# Designing a minibinder against a Streptomyces 2OG-Fe(II) oxygenase family protein

The target, a 2OG-Fe(II) oxygenase family protein from Streptomyces: MWPPQEPGLRAATRRYQDAFVNVARRVLGLYARVLGVPADTFPLGDDVCTTTVVNNYPKWPHDGASDDEKLLLLEHADSSALTVLHQEGDYAGLQGRRPDGTWTSVTIRHDALQVFTGTLLTNWTDGRLRPGRHRVVAGGTVTRRSSAVFVHPGLDTVVAPLPASADPDGSDFEPVSVWERASGNVEEYLRVFGRPEQLAAWRENRSYVAEVTA

The starting binder: DIYEKLEYVFKALDYFEDRGFILLEGGYDYDDDALILSFAKEDENGDLYEYVMKVFFSKDEDGNIDLKIIQLKKPKKIEKPEYKNKIIFFYKN

In silico complex, binder last:
């Protein structure tokens, strides 16, 4: 645990992640209420797993690549339980997909946070919550900065879908190992940014990354 | 202000953007408490080069953030850069 008030990149970023995890815990409680289940039905636990991504898009599309693609990030759904995003300014590059398949720009006002449901939460809720699909398009003359915290329960968690009430054949979702869902992303992270011994430990033990990120 | 907690990251990005660098991708070195950043920059002939930098941070008594930058590799000419435009860090339990 980092002491309070300790300066440094790690301490500042840890406080940032903790704040967004607290938002995610509250939102999960609200979803439980909406679904008519106990407020603690979707626990993240003390061993919550996060990835933080800081995006820094340039002020205008790169000319060497700008005519090739206007999509800075292809349409996808996050694999997280929830993703909590903060976006600077009114840059309209982030788009969400509506249920009718059309796209709408996300307008950011003041210090508002955006919350996207991920595919893990879709599994957890037995499909009652659809994943928030989104993309990023080139569209501004100003640098766009955003930060997102992808929130999962701890790596040792198995996420079991909510039971169907009266239909024993109603569930199309199987229990999901957070470890198995996250392992490819963690391995790729260590391959790109880790040291060889960290990657080797991950491949051999499958728990090295959890100890490093704590 | 939410972005105050990311001041180290933004200070580094501002420093390099002011000098003509465009972020390709970055990550966090937990052991050294440092960023590893990959940038593209054009030389005077329009040729594009990749730079890989390790950035350490300190904060003086007035709260100013100082950077210590180590270039990890010789710049490498690139033709079709992949602009991921992101820095990824922190998995925690």

All structures here are models, so every effect on binding is a prediction rather than a measurement.

## D31E

What happens when binder loop residue D31, which packs and forms a salt bridge with the target's R195, becomes glutamate?

Predicted binding is about the same, and the starting design remains the incumbent, the best so far. The pose shifts, and E31 leaves R195 and only grazes the target's R10. That salt bridge appears dispensable.

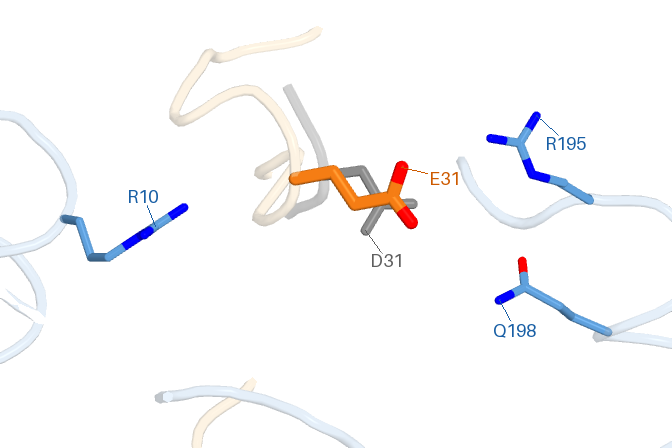
D31E near target R10, R195 and Q198, with the old side chain gray, the new one orange and target residues blue. These views use one predicted model apiece and draw its polar contacts as dashes; the description keeps to bonds found in a majority of the models.

## D14E

How does glutamate fare in place of D14, a residue in the binder's first helix that pairs with the target's R145?

The modelled interaction gets weaker, and the mutation is dropped. E14 keeps the salt bridge, while binder Y30 loses contact with target V212. The shorter acid may fit better, though the contacts do not clearly explain why.

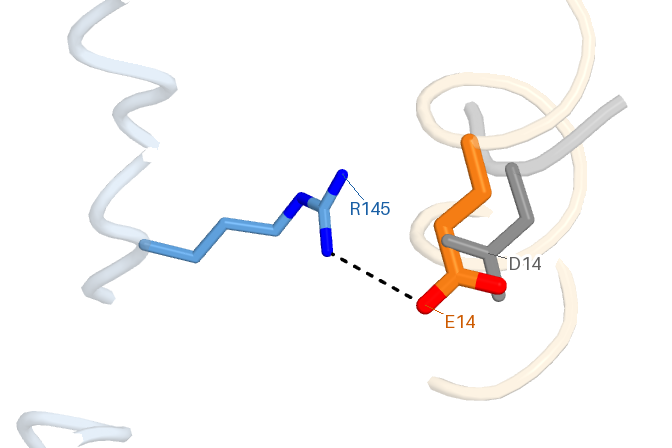
D14E beside target R145.

## N93Q

The binder's last residue, N93, rests against the target's D47. What does glutamine do there?

Predicted binding holds level, so the incumbent stays. Q93 adds packing and a backbone hydrogen bond with target V48, but contacts at a chain end, which is often mobile, may be worth little.

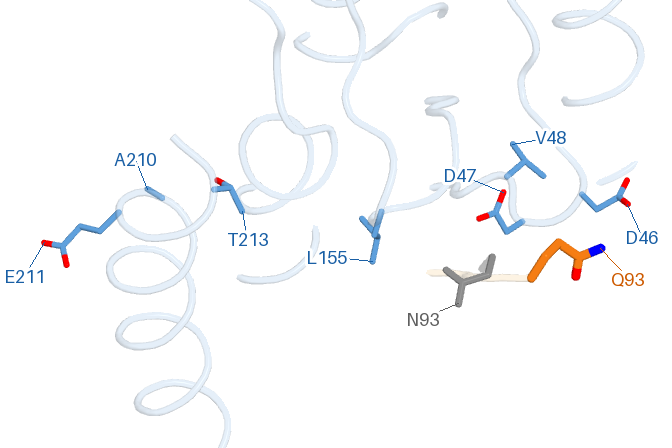
N93Q near target D47, V48 and L155.

## K92P

Binder loop residue K92 only brushes the target's D47, V48, C49 and T213. What if it becomes proline?

The complex is predicted to be about as stable, and K92 stays. P92 just reaches target L155, so one marginal contact seems to replace another.

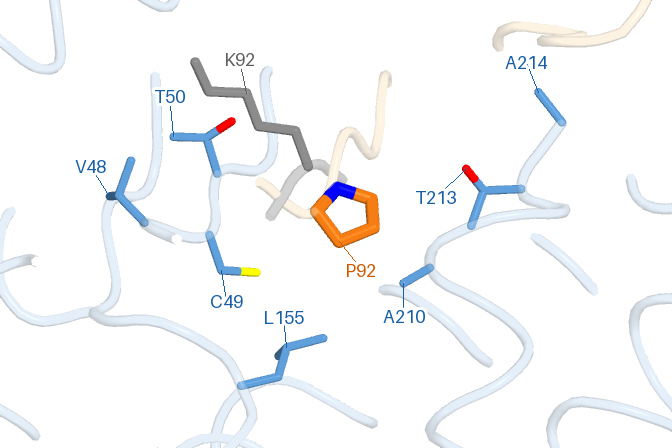
K92P near target V48, C49 and L155.

## Y91R

Y91, in the binder's last strand, hydrogen-bonds backbone to backbone with the target's T50. How does arginine compare?

This mutant is predicted to bind more tightly and becomes the incumbent. R91 keeps the backbone bond, packs against target R14, Q17 and E211, and forms a salt bridge with D18. Reaching that acid with a long, positive side chain probably outweighs the nearby like charge of R14.

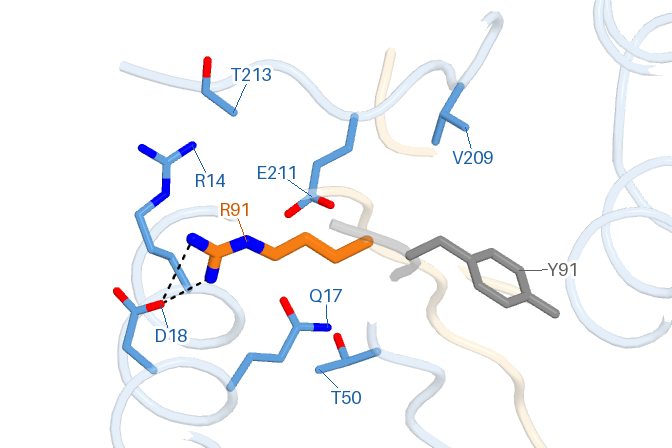
Y91R among target R14, Q17, D18, T50 and E211.

## K5L and I88K

Binder K5, in the first helix, lies against the target's A12, T13 and Y16, while I88, in the last strand, lies against Y189. What follows when they become leucine and lysine, respectively?

Predicted binding is stronger, and both mutations join the incumbent. Each new residue keeps the old partners, while binder F10 gains target V54 and binder F90 gains Y189 and Y208. Leucine plausibly suits its largely nonpolar patch better than a charged residue, but neither mutation is tested alone, so the credit cannot be assigned.

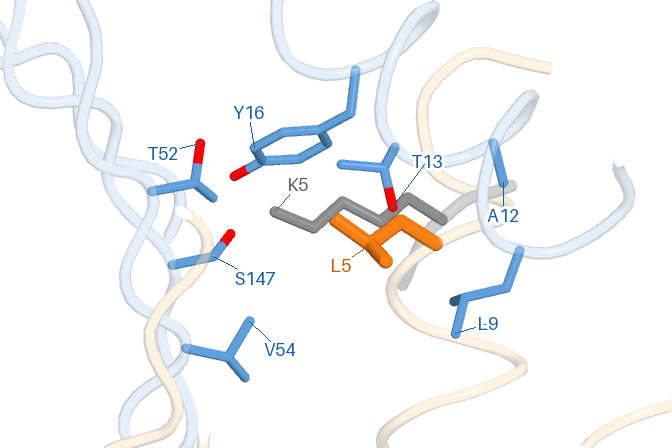
K5L beside target A12, T13 and Y16.

## Y30E

Binder loop residue Y30 packs against the target's A210 and hydrogen-bonds to R10 through its backbone. What comes of a glutamate here?

The modelled interaction barely changes, and the incumbent stands. E30 keeps the backbone bond and gains a salt bridge with target R14. That may be offset by lost packing, both on A210 and between binder F90 and target Y208.

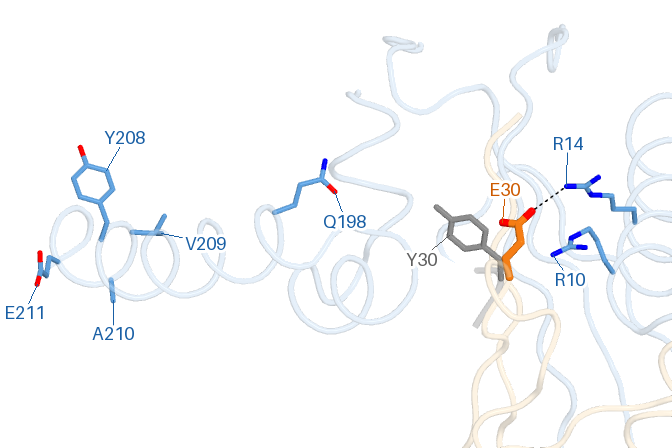
Y30E near target R10, R14 and A210.

## D31E on the incumbent

Binder D31 still packs and pairs with the target's R195. How does glutamate behave in this updated background?

Again predicted binding is similar, and D31 stays. This time E31 preserves both the packing and the salt bridge, suggesting that the loop accommodates either length of acid.

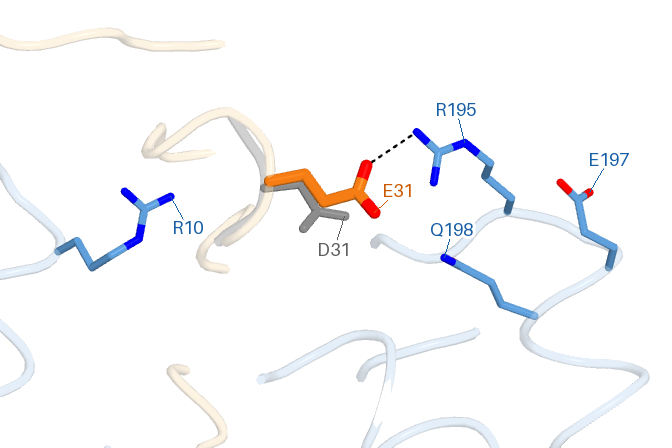
D31E near target R195, E197 and Q198.

## D31N

What if binder D31, the partner of target R195, keeps its size but loses its charge by becoming asparagine?

The mutant is predicted to bind about as well and is not adopted. N31 still lies against R195 and trades the salt bridge for a hydrogen bond to target Q198. A neutral polar residue seems sufficient here.

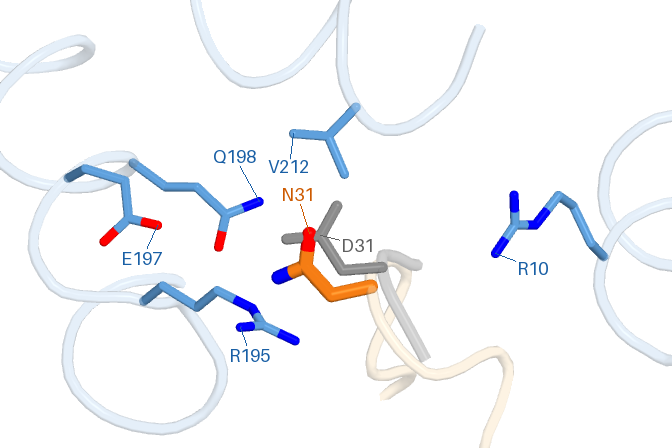
D31N beside target R195 and Q198.

## D29V

D29, in the binder's first strand, makes only glancing contact with the target's Y189 and R195. What does valine change?

Predicted binding hardly moves, so D29 is retained. V29 merely skims target Y189 and F193, probably burying too little surface for its nonpolar character to matter.

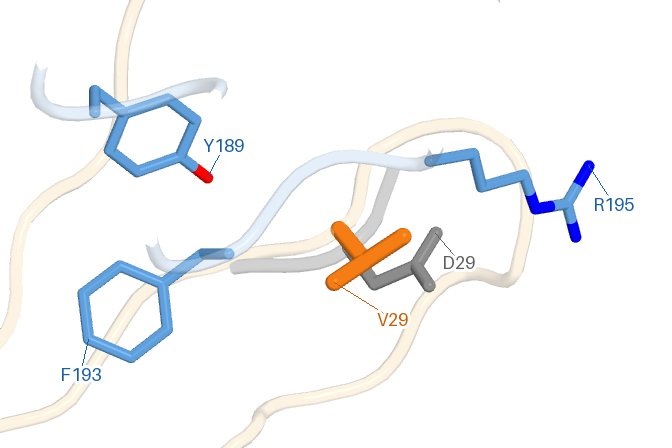
D29V near target Y189, F193 and R195.

## I2V and Y30E

Binder loop residue I2 touches the target's A19, and Y30 contacts R10 and A210. How do valine and glutamate at these respective positions work together?

The pair leaves the predicted stability of the complex about where it was, and neither is kept. V2 touches target Y16 as well as A19, and E30 again exchanges A210 packing for a salt bridge with R14. Since Y30E alone is neutral, the smaller residue at position 2 appears to be tolerated too.

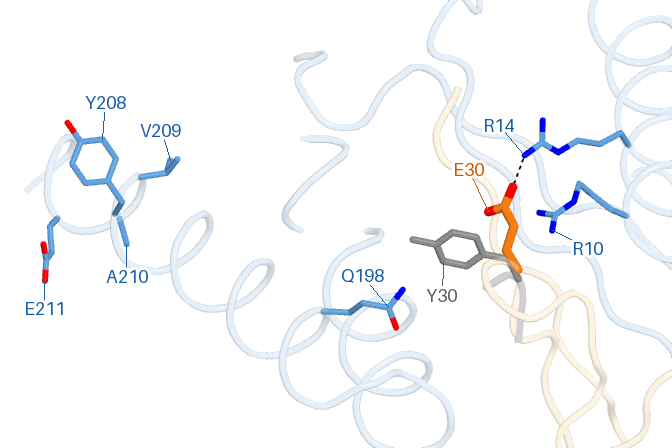
Y30E near target R10, R14 and A210.

## I87W

I87, in the binder's last strand, pairs its backbone with the target's V54. What is the effect of tryptophan?

It is predicted to destabilize the complex and is discarded. W87 keeps the backbone pairing and packs on V54, but binder L6 loses its own contact with V54. Binder D32 also loses target R195, and F90 loses Y208. The bulky ring may crowd its neighbors and disturb the wider fit.

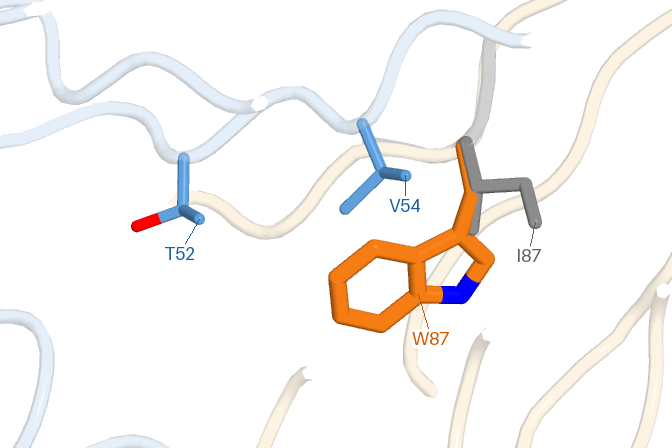
I87W beside target T52 and V54.

## G26Y and Y30K

G26, in the binder's first strand, sits just within reach of the target's F193, and Y30 contacts R10 and A210. What happens with tyrosine at 26 and lysine at 30?

Predicted binding is weaker, so the incumbent is unchanged. Y26 hydrogen-bonds to target E188 and packs on V192, while K30 keeps the backbone bond to R10 but brings a positive charge near R195. Binder Y28 loses its backbone bond to target Y189, and D32 its salt bridge with R195. Bulk at 26, repulsion at 30, or both could be responsible.

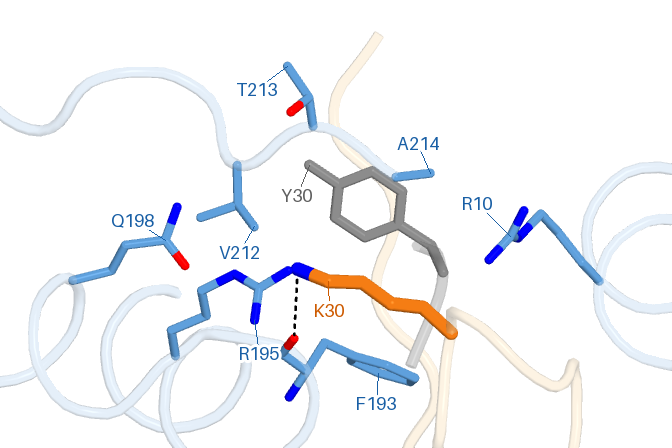
Y30K near target R10, R195 and Q198.

## K86R

K86, in the binder's last strand, leans on the target's V53. Does arginine behave differently?

The modelled interaction is about equally strong, and lysine stays. R86 packs against and hydrogen-bonds to target N55 instead, apparently an even trade between long, basic side chains.

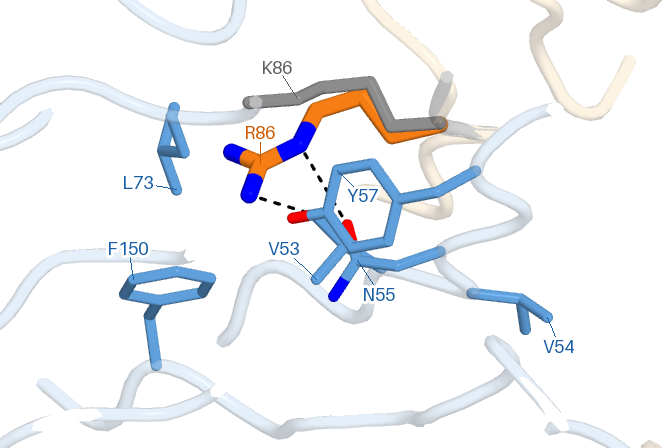
K86R near target V53 and N55.

## F10H

F10, in the binder's first helix, contacts the target's V54, E88 and R145. Where does histidine leave the design?

Predicted binding is much the same, and the mutation is not carried forward. H10 retains only R145, which binder L13 now touches as well. The contacts with V54 and E88 may contribute little, or the new packing may compensate.

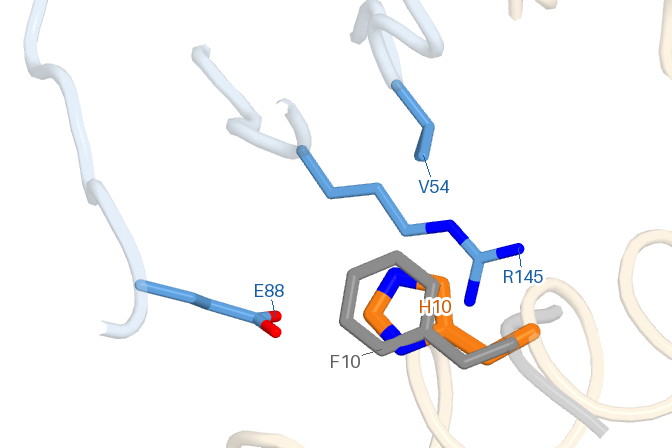
F10H near target V54, E88 and R145.

## G26A

What does adding a methyl group do at binder G26, which lies at the edge of contact with the target's F193?

The mutant is predicted to bind far more weakly, and glycine stays. A26 finds no lasting partner, and binder I36 loses F193. As in the mutant containing G26Y, the Y28 bond to target Y189 and the D32 bridge to R195 disappear. This strand may need glycine's small size or backbone freedom to sit against the target.

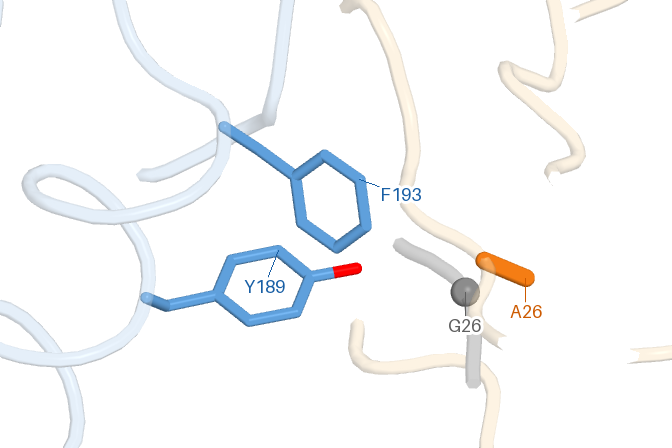
G26A near target Y189 and F193.

## Y30E and K92P

Binder Y30 contacts the target's R10 and A210, while K92 lightly touches V48, L155, Y208 and E211. What results from combining glutamate at 30 with proline at 92?

There is no real change in predicted binding, and the incumbent remains. E30 again pairs with target R14, and P92 only skirts D47, V48, C49 and L155. Mutations that were neutral separately seem to add nothing together.

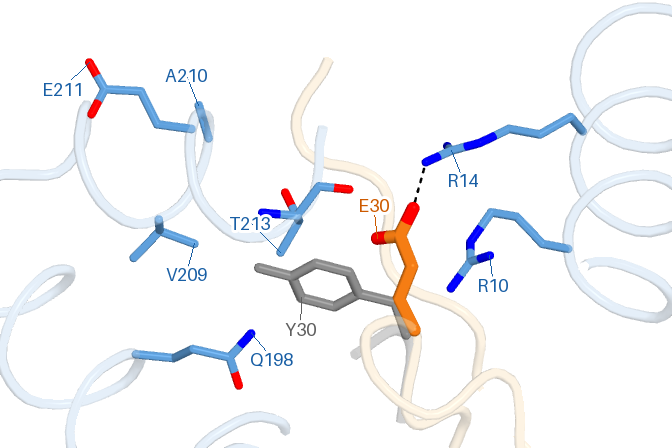
Y30E near target R10, R14 and A210.

## K92Y

How does tyrosine fare in place of binder K92, with its faint contacts to the target's V48, L155, Y208 and E211?

The mutation is predicted to stabilize the complex, making this the new incumbent. Y92 packs among target C49, T50, L155, A182, V186 and W202. It hydrogen-bonds to T51 and the backbone of A182, and pairs its own backbone with that of Y208. The ring and hydroxyl seem to fill a mostly nonpolar pocket that lysine and proline leave unused.

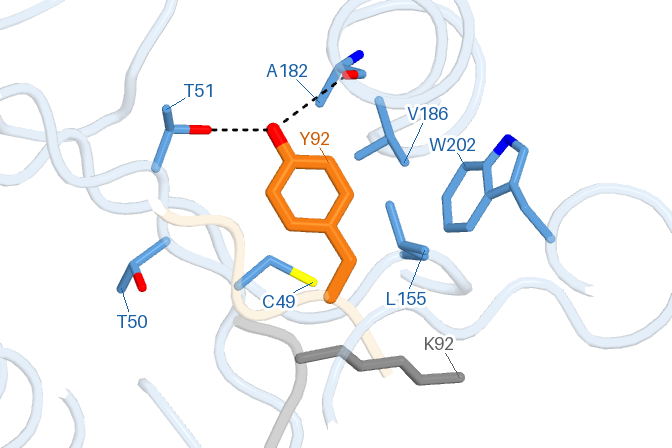
Y92, from the K92Y mutation, among target C49, T51, L155, A182, V186 and W202.

## What does this target want from a binder?

The best design overall carries K5L, I88K, Y91R and K92Y. It is predicted to bind far more tightly than the starting design, with a confidently modelled interface.

Its sequence: DIYELLEYVFKALDYFEDRGFILLEGGYDYDDDALILSFAKEDENGDLYEYVMKVFFSKDEDGNIDLKIIQLKKPKKIEKPEYKNKIKFFRYN

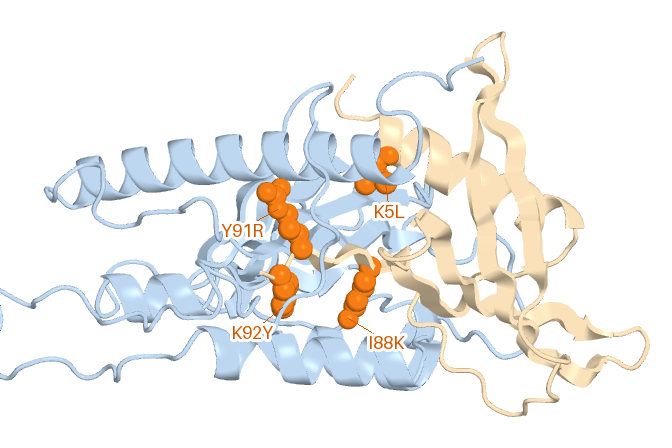
The final complex, with the target pale blue, the binder pale orange and side chains that differ from the start as orange spheres.

The predictions favor a binder strand that pairs with the target's backbone, joining binder N85, I87, F89 and R91 to target N56, V54, T52 and T50. At its end, they favor arginine at 91 to reach target D18, and tyrosine at 92 to fill the pocket by L155, V186 and W202. Binder F90 packs alongside, against target V186, Y189 and Y208.

In the models, the first helix supplies nonpolar residues, L5, L6, Y8 and V9, against target L9, A12, Y16 and V54, and the acids D14 and E17 for target R145. Leucine at 5 is favored only as tested, together with lysine at 88.

The predictions argue most strongly for keeping glycine at binder position 26, and also against tryptophan at 87 and glutamate at 14. Lysine at 30, near target R195, is suspect but untested alone. Positions 2, 10, 29, 31, 86 and 93 tolerate the substitutions tried, as position 30 tolerates glutamate, so an extra surface contact does not by itself mean stronger predicted binding.